Scientist: The target is a CID domain-containing protein from Bilateria: MEAVKAFNNELYSLNEYKPPISKAKMTQITKSGIKAIKFYKHVVQSVEKFIQKCKPEYKVPGLYVIDSIVRQSRHQFGTEKDVFAPRFSKNIIPTFQHLYRCPSDDKSKIVRVLNLWQKNAVFKSDIIQPLLDMAAGIPPPSVTPVMSSSAAPVNNTTPGQSENTSLL

The starting design is an antibody Fv: VH: QVELVQSGAEVKKPGESLKISCKGSGYDFTKQHIGWVRQAPGKGLEWMGIIAPGRSRSNYSPSFQGQVTISADKSISTAYLQWSSLKASDTAMYYCATDSSGIMIFKYWGQGTLVTVSS VL: DIALTQPASVSGSPGQSITISCTGTSSDVGSLLLVSWYQQHPGKAPKLMIEDVSSRPSGVSNRFSGSKSGNTASLTISGLQAEDEADYYCSSANFLTANAVFGGGTKLTVL

This is the structural model for those sequences.
Amino acid sequence: MEAVKAFNNELYSLNEYKPPISKAKMTQITKSGIKAIKFYKHVVQSVEKFIQKCKPEYKVPGLYVIDSIVRQSRHQFGTEKDVFAPRFSKNIIPTFQHLYRCPSDDKSKIVRVLNLWQKNAVFKSDIIQPLLDMAAGIPPPSVTPVMSSSAAPVNNTTPGQSENTSLL
Amino acid sequence: QVELVQSGAEVKKPGESLKISCKGSGYDFTKQHIGWVRQAPGKGLEWMGIIAPGRSRSNYSPSFQGQVTISADKSISTAYLQWSSLKASDTAMYYCATDSSGIMIFKYWGQGTLVTVSS
Amino acid sequence: DIALTQPASVSGSPGQSITISCTGTSSDVGSLLLVSWYQQHPGKAPKLMIEDVSSRPSGVSNRFSGSKSGNTASLTISGLQAEDEADYYCSSANFLTANAVFGGGTKLTVL
């Protein structure tokens, strides 16, 4: 558990830096996460919580932490022994709901990561496809919208009975 | 080879219903979004909306929300654009196009369906 | 909301280079994001020529190039040929509203 505490300290230190985050800082966070592999479930949970609560400008840095840990794990242990991508996939839809609350300029960066993950088979296509749907304004299948009230800001449909759910 | 084949031209009167189709082949129909694009005579392209055919879920342009219905039948690899009551202003060419990127880059286009609505 | 502004027409002679501009006018977008360019010949469906600002799809001539500076994207056609005479549309996504937007189009005449 001390390794998880060290990882959390490195992860939350992102708040001390203005994006874009340096390669050196991302490497430090990644190494700390890999050192805590015995507690990979706690590492994944920490990243998910950081993404949920961080300011909009840190959503893409949070995504890059996921990508960096998964890429390093696949490189170091082999694709079949990587524990991080399968664990991140467990809550991937709500994680991306939070990620899409980024600045408009950053949304394209999220989609580029998804396309790279699909091209390189980092996640299965049936995991990636709902996330790409969300970028196109198509709500995910398994999440009750936290913002049932969110229909007001972007919803210009017939009131109340629309099958067209507003995104974000 | 990816191909989108649309239904033939339509001549209709105001108030009539219409459903036009777009059949996809040469790819996994459920893994690409299908967008619909309108082009009024002598005018530019207008995005109408997009569908994820695997889930039959759509997102509409505000300008077309409530004006049309976008649907799909994945068992026959076909997307649809439908009006319950046509207006003369619906006279246009209608294209379907694929987006595999999630960022609204339309790589493959159908040949278009001309819809003419006149009294 | 995004609006994309293109010149109504441009012209050039065979062998020349021409540039078509596409300028975003909405502060909600800031800079243009992931601009695509489409070519449309009369009576034909649009064809994707440039994706993601500067990338050419397979089968598109290297005479077509794309670039962006600030809020303006540009399509450049070098070595202009008669077959390049068409309408050209830029497009971009608005990720805040999850919409696609097309520019008004530019008619290219080859003299």
């Amino acid at each position: 558990m001390e390794a998880v505490k060290a990882f959390n300290n490195e992860l939350y230190s992102l708040n001390e830096y203005k994006p874009p985050i340096s390669k050196a800082k991302m490497t430090q966070i990644t190494k700390s996460g890999i050192k805590a592999i015995k507690f990979y479930k706690h590492v994944v949970q920490s990243v998910e919580k950081f993404i949920q609560k961080c300011k909009p400008e840190y959503k893409v840095p949070g995504l890059y932490v996921i990508d960096s840990i998964v890429r390093q794990s696949r490189h170091q242990f082999g694709t079949e022994k990587d524990v991080f991508a399968p664990r991140f996939s467990k809550n991937i839809i709500p994680t991306f709901q939070h990620l899409y609350r980024c600045p408009s300029d950053d949304k394209s960066k999220i989609v580029r990561v998804l396309n790279l993950w699909q091209k390189n088979a980092v996640f299965k296509s049936d995991i990636i496809q709902p996330l790409l749907d969300m970028a196109a304004g198509i709500p995910p299948p398994s999440v009750t919208p936290v913002m049932s009230s969110s229909a007001a800001p972007v919803n210009n449909t017939t009131p109340g009975q629309s099958e067209n759910t507003s995104l974000l | 080879q990816v191909e989108l084949v649309q239904s033939g031209a339509e001549v209709k009167k105001p108030g009539e219903s219409l459903k036009i189709s777009c059949k996809g082949s040469g790819y996994d129909f459920t893994k690409q979004h299908i967008g619909w694009v309108r082009q009024a005579p002598g005018k530019g392209l207008e995005w109408m909306g997009i569908i994820a055919p695997g889930r039959s879920r759509s997102n509409y342009s505000p300008s077309f929300q409530g004006q049309v219905t976008i649907s799909a039948d994945k068992s026959i690899s076909t997307a649809y654009l439908q009006w319950s009551s046509l207006k003369a202003s619906d006279t246009a060419m209608y294209y379907c196009a694929t987006d595999s990127s999630g960022i609204m880059i339309f790589k493959y286009w159908g040949q278009g369906t001309l819809v003419t609505v006149s009294s | 909301d995004i609006a994309l502004t293109q010149p109504a027409s441009v012209s050039g002679s065979p062998g020349q280079s021409i540039t078509i501009s596409c300028t975003g006018t909405s502060s909600d977008v800031g800079s243009l994001l992931l601009v695509s360019w489409y070519q449309q010949h009369p009576g034909k469906a649009p064809k994707l020529m440039i994706e993601d600002v500067s990338s050419r799809p397979s089968g598109v001539s290297n005479r077509f190039s794309g670039s962006k500076s600030g809020n303006t994207a540009s399509l450049t056609i070098s070595g202009l040929q008669a077959e390049d005479e068409a309408d050209y549309y830029c497009s971009s996504a608005n990720f805040l509203t999850a919409n696609a937007v097309f520019g008004g189009g530019t008619k290219l005449t080859v003299l």

How does it sit on the target?

Colleague: It has no reliable pose, so its contacts can't be assigned. All structures and outcomes here come from prediction, with no binding measured. Numbering runs sequentially along each chain rather than following an antibody scheme, and binder residues are marked heavy or light.

Scientist: Take heavy p.His33Tyr, in CDR-H1. Does binding go up, go down or stay flat?

Colleague: Down, by prediction. Tyrosine is longer than histidine and hydrogen-bonds differently, but this candidate also lacks a settled pose, so the cause is unclear. The starting design remains the template, meaning the best so far, on which each candidate is built.

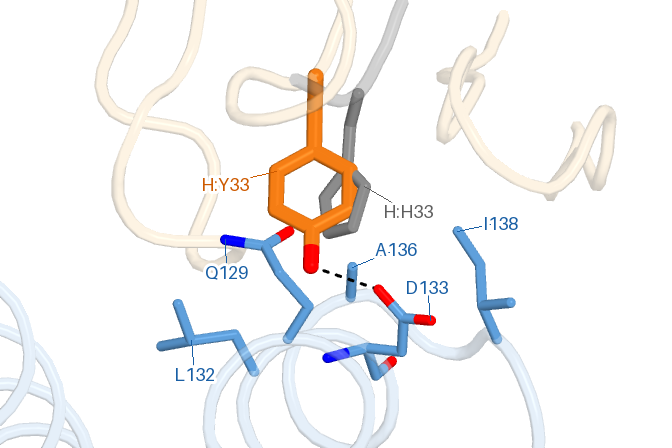
Heavy p.His33Tyr, with the old side chain gray, the new one orange, and target Gln129, Leu132, Asp133, Ala136 and Ile138 blue. Throughout, dashed lines are the polar contacts of just the one model drawn; only those that persist from model to model count as bonds in the text.

Scientist: Choose a label for light p.Ser31Tyr, in CDR-L1: beneficial, detrimental or neutral.

Colleague: Detrimental to predicted binding. A small polar side chain becomes a large ring, but the placement is still uncertain and no contact explains the drop. The template keeps serine.

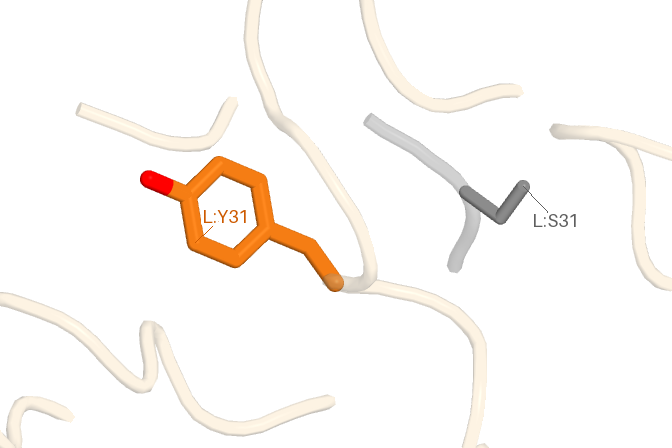
Light p.Ser31Tyr, with the old binder laid onto the new pose and no target residue near enough to draw.

Scientist: Does heavy p.Ile103Leu, in CDR-H3, retain less affinity than the template?

Colleague: No, it is predicted to hold more, and it becomes the template. A defined pose appears, with the leucine against Ser108 and Val111 on a target helix. The two side chains are equal in size, so the gain probably reflects shape: leucine branches one carbon farther from the backbone.

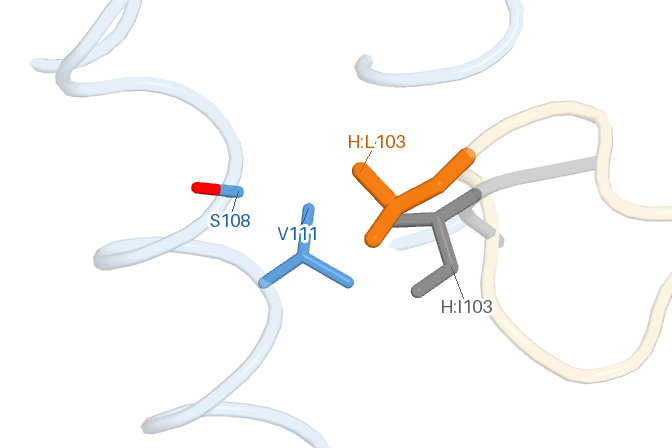
Heavy p.Ile103Leu beside target Ser108 and Val111.

Scientist: Heavy p.Leu103Val replaces that leucine on target Ser108 and Val111. Is it affinity-enhancing, affinity-reducing or affinity-neutral?

Colleague: Affinity-reducing, as modelled, and the pose becomes uncertain again. Valine is shorter and, like isoleucine, branches next to the backbone, which suggests this patch suits leucine's more distant fork. Leucine stays.

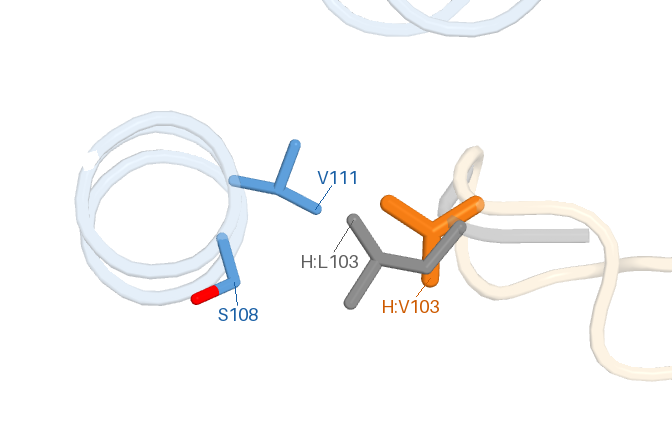
Heavy p.Leu103Val beside target Ser108 and Val111.

Scientist: In CDR-H2, heavy Arg55 forms a salt bridge with target Asp133, hydrogen-bonds to the Pro139 backbone and rests on Pro140. Any binding benefit from heavy p.Arg55Tyr?

Colleague: None, it's a predicted liability, and no dependable pose remains. Tyrosine can't supply a positive charge, which may matter when this loop has no other salt bridge to target Asp133. The template is unchanged.

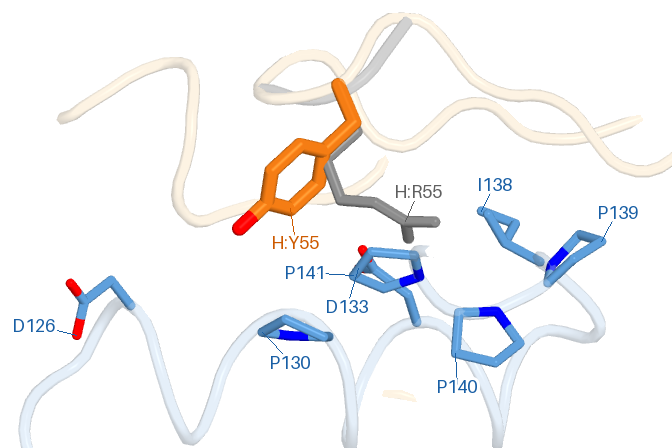
Heavy p.Arg55Tyr laid onto the earlier design's pose, near target Asp133, Pro139, Pro140 and Pro141.

Scientist: Light Ala98, in CDR-L3, only grazes target Ala136 and Gly137. How does light p.Ala98Phe change affinity?

Colleague: It is expected to lower it, and the binder loses its clear placement. There may be too little room for a ring where the target helix turns into a loop. Alanine is kept.

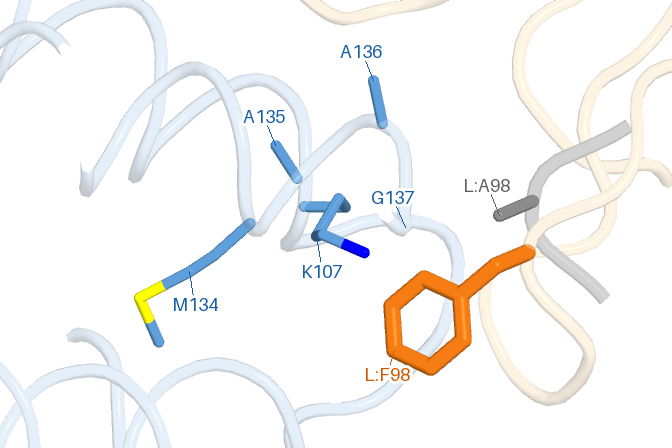
Light p.Ala98Phe near target Lys107, Ala135, Ala136 and Gly137.

Scientist: Heavy p.Lys31Gln + light p.Ala98Trp changes that same alanine and a CDR-H1 lysine that hydrogen-bonds to target Ser125. Up, down or flat?

Colleague: Far down in predicted binding, with no trustworthy pose, so neither is kept. Tryptophan fits the idea of crowding at light position 98, but its share can't be separated from the loss of the lysine.

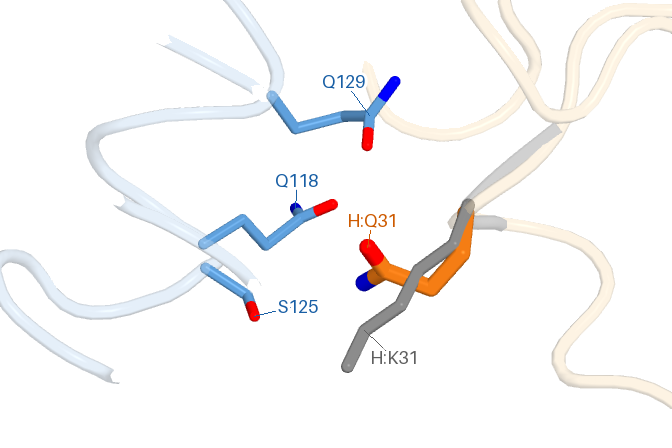
Heavy p.Lys31Gln laid onto the earlier design's pose, near target Gln118, Ser125 and Gln129.

Scientist: Heavy p.Arg55Trp replaces the arginine touching target Asp133, Pro139 and Pro140. Beneficial, detrimental or neutral?

Colleague: Detrimental in the prediction, and the pose is unresolved. As with tyrosine, a bulky ring seems a poor exchange for this loop's salt bridge. The template stands.

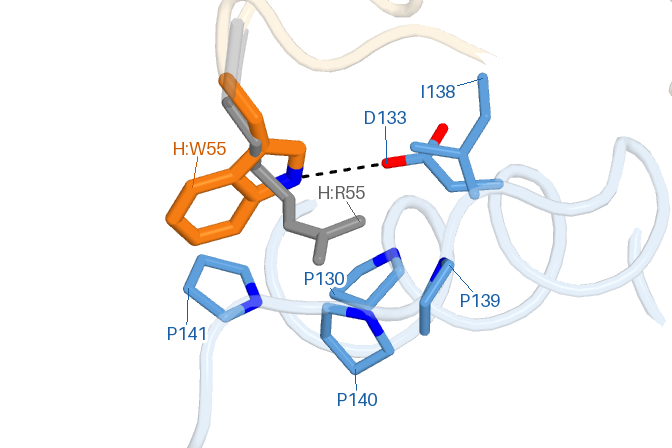
Heavy p.Arg55Trp near target Asp133, Pro139, Pro140 and Pro141.

Scientist: Heavy Gly102, in CDR-H3, brushes target Leu132, Ala135 and Ala136. Does heavy p.Gly102Leu retain less affinity than the template?

Colleague: No, computed affinity is about the same. The new leucine just reaches target Asn115, while neighbouring heavy Leu103 gains target Ala135 and Ala136 but leaves Ser108. Those changes may cancel out, and the template keeps glycine.

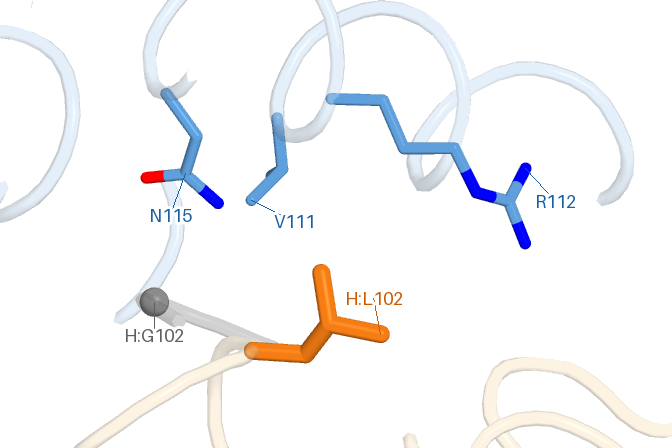
Heavy p.Gly102Leu, with the old binder laid onto the new pose, near target Val111, Arg112 and Asn115.

Scientist: Heavy Gly54, in CDR-H2, has no consistent target contact, and light Leu33, in CDR-L1, lies against target Asp105. How would you categorise heavy p.Gly54Arg + light p.Leu33Asn?

Colleague: Affinity-enhancing, by prediction, and both enter the template. The arginine lies along target Gln129 and Pro130 and forms a salt bridge with Asp133, while the asparagine meets target Ser104. The pose shifts, with heavy Lys31 gaining target Gln129 and heavy Arg57 leaving target Ile138. Pairing a charge and removing a greasy group from beside an aspartate could both help, but neither substitution can be credited alone.

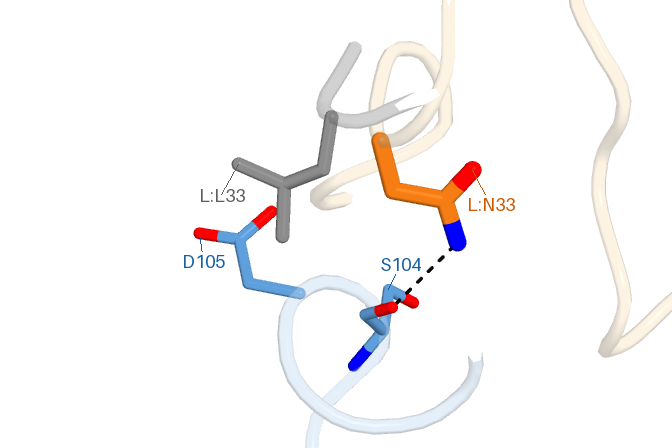
Light p.Leu33Asn, with the old binder laid onto the new pose, beside target Ser104 and Asp105.

Scientist: Heavy Arg55 still bonds to target Asp133 and the Pro139 backbone, and now rests on both Pro140 and Pro141. Any benefit from heavy p.Arg55Leu?

Colleague: Yes, a predicted benefit, and it is carried forward. Leucine settles against target Pro141 in a shifted pose, and heavy Arg57 takes over the hydrogen bond to the target Pro139 backbone. Heavy Lys31 loses target Gln129, and light Leu34 loses target Ser108. With heavy Arg54 already pairing with the aspartate, a second arginine may be dispensable, leaving this position free for nonpolar contact with proline.

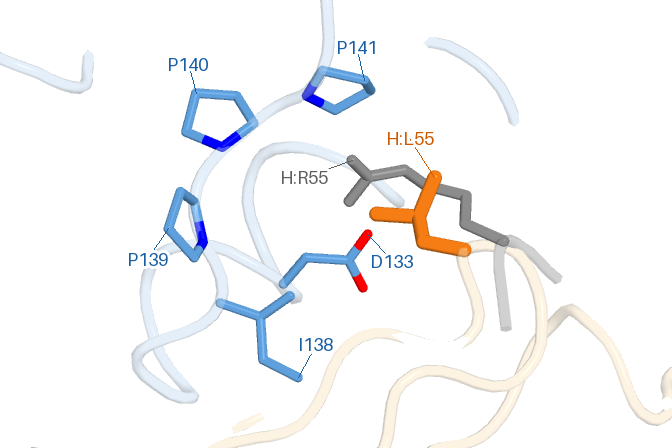
Heavy p.Arg55Leu near target Asp133, Pro139, Pro140 and Pro141.

Scientist: Heavy Arg54 now touches target Gln129 and pairs with Asp133. How does heavy p.Arg54Tyr change affinity?

Colleague: It probably lowers it, according to the prediction. Tyrosine finds no lasting contact, which supports the idea that this position needs a long, positive side chain. Arginine stays.

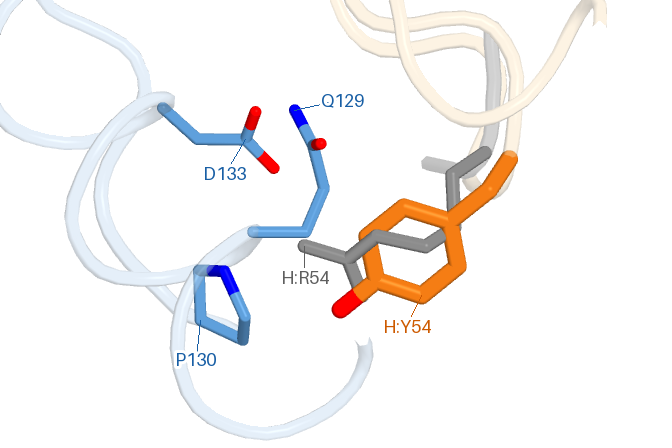
Heavy p.Arg54Tyr near target Gln129, Pro130 and Asp133.

Scientist: Light Leu96, in CDR-L3, sits against target Ser104. Up, down or flat for light p.Leu96Ser?

Colleague: Up, as computed, so serine joins the template. It only skims target Ser104, so the contacts don't explain the gain. A small polar group may simply suit this polar spot better than leucine does.

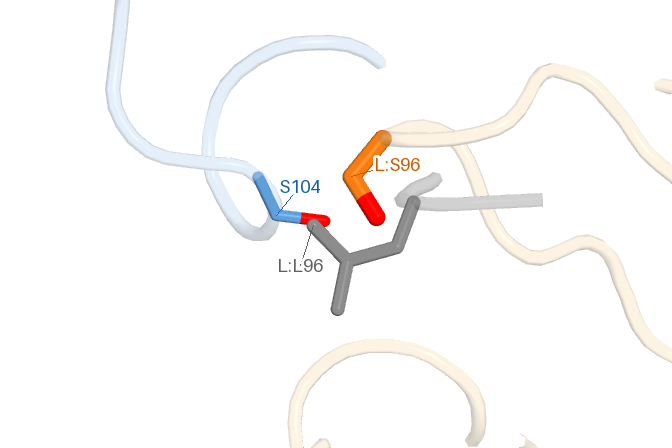
Light p.Leu96Ser beside target Ser104.

Scientist: Heavy Arg57, in CDR-H2, hydrogen-bonds to the target Pro139 backbone. Which label fits heavy p.Arg57Phe?

Colleague: Strongly detrimental to predicted binding. The ring lies on target Ile138 and Pro139 but cannot donate that hydrogen bond. Heavy His33, Leu55 and Asn59 also lose their packing with target Leu132, Pro141 and Gly137, respectively. The arginine may hold the target loop in place for its neighbours, and it is retained.

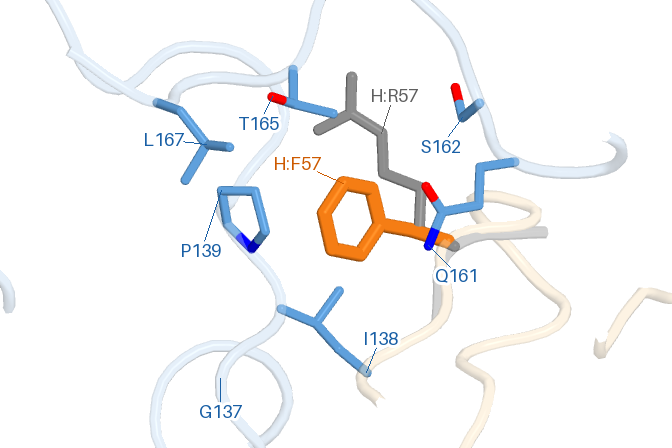
Heavy p.Arg57Phe, with the old binder laid onto the new pose, near target Gly137, Ile138, Pro139 and Leu167.

Scientist: Heavy Ile50, also in CDR-H2, makes glancing contact with target Ala136 and Ile138. Does heavy p.Ile50Trp retain less affinity than the template?

Colleague: Yes, far less is predicted, and the binder has no clear placement. Faint contact need not mean spare room, and tryptophan is probably too large here. Isoleucine stays.

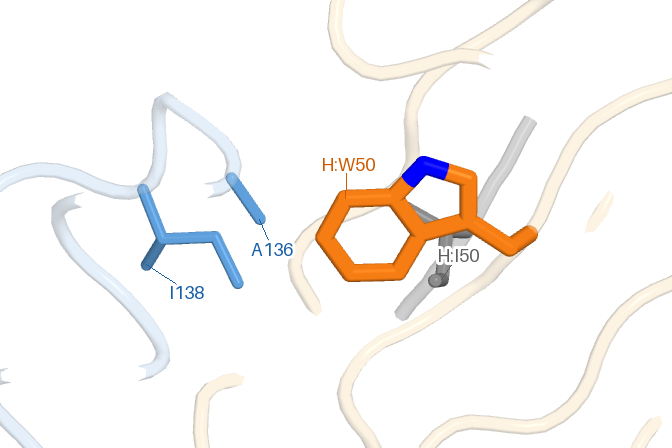
Heavy p.Ile50Trp near target Ala136 and Ile138.

Scientist: Heavy Met104, in CDR-H3, leans on target Ala136. Is heavy p.Met104Phe affinity-enhancing, affinity-reducing or affinity-neutral?

Colleague: Affinity-enhancing, as modelled, and this candidate becomes the template. Phenylalanine covers the same alanine, while light Ala98 loses its packing there. No new partner explains the gain, though a rigid ring may fit that small nonpolar surface better than flexible methionine.

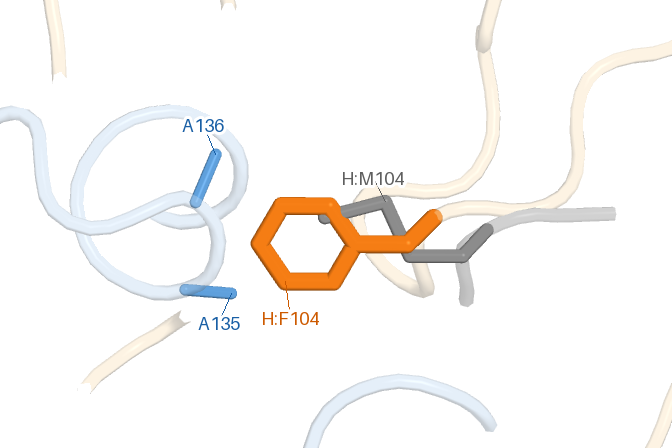
Heavy p.Met104Phe beside target Ala135 and Ala136.

Scientist: Heavy Leu55 rests on target Pro141, and heavy Leu103 on target Ser108 and Val111. Any benefit from heavy p.Leu55Tyr + heavy p.Leu103Ile?

Colleague: None, the pair is a large predicted liability and isn't kept. Tyrosine hydrogen-bonds to target Asp133 and lies along Pro139 to Pro141, while isoleucine keeps only target Val111. As the pose shifts, heavy His33 trades target Leu132 for Ile138, and light Phe95 gains target Val111 and Ala135. Heavy Arg54 loses both target Gln129 and its salt bridge to Asp133, which may outweigh the added contacts. Both new residues also fare poorly in earlier designs, so either could contribute.

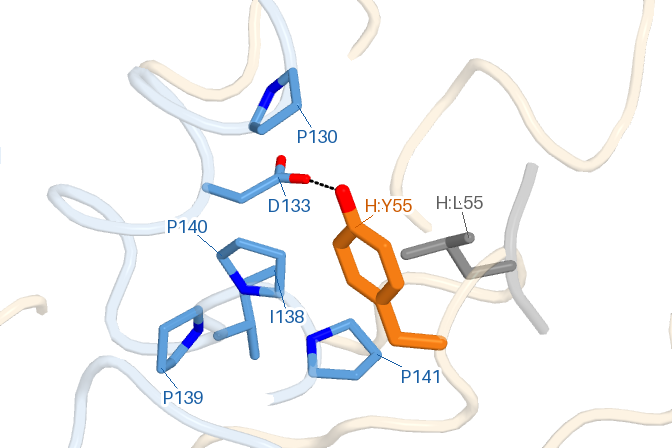
Heavy p.Leu55Tyr near target Asp133, Pro139, Pro140 and Pro141.

Scientist: Which design is best overall?

Colleague: The one with heavy p.Gly54Arg + p.Arg55Leu + p.Ile103Leu + p.Met104Phe and light p.Leu33Asn + p.Leu96Ser. Its predicted binding is far better than the starting design's, and its interface is modelled with confidence.

Its sequence is: VH: QVELVQSGAEVKKPGESLKISCKGSGYDFTKQHIGWVRQAPGKGLEWMGIIAPRLSRSNYSPSFQGQVTISADKSISTAYLQWSSLKASDTAMYYCATDSSGLFIFKYWGQGTLVTVSS VL: DIALTQPASVSGSPGQSITISCTGTSSDVGSLNLVSWYQQHPGKAPKLMIEDVSSRPSGVSNRFSGSKSGNTASLTISGLQAEDEADYYCSSANFSTANAVFGGGTKLTVL

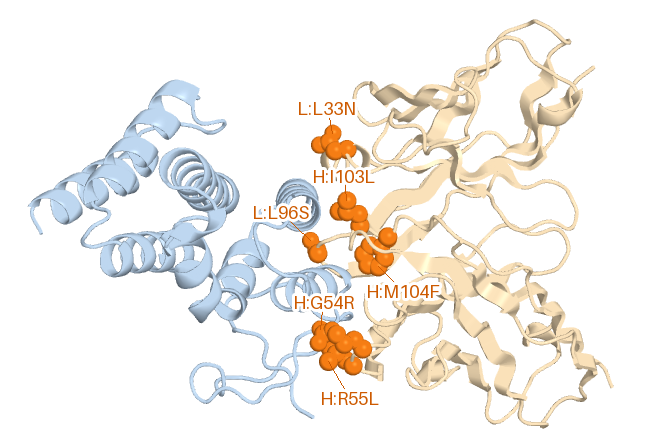
The whole final complex, with the target pale blue, the binder pale orange and side chains that differ from the start as orange spheres.

Scientist: What does this target want from a binder?

Colleague: The predictions favor charged and polar partners around target Asp133: a salt bridge from heavy Arg54 and a hydrogen bond from heavy His33. Along the stretch that follows, heavy Asn59 and Arg57 bond to the target backbone at Ala136 and Pro139. Nonpolar contacts appear to depend on shape, with heavy Leu55 on target Pro141, heavy Leu103 on target Ser108 and Val111, and heavy Phe104 on target Ala136.

Target Arg112 takes a salt bridge from light Asp52 and a backbone hydrogen bond from light Asn33, while light Phe95 lies on target Lys107 and Ser108. Near target Ser104, light position 96 does better with small, polar serine than with leucine.

The predictions argue against isoleucine or valine at heavy 103, and against the aromatic substitutions tried at heavy 33, 50, 54, 55 and 57 and light 31 and 98. Added bulk is disfavored even when it brings new contacts, if it costs the salt bridge to target Asp133 or the hydrogen bond to target Pro139.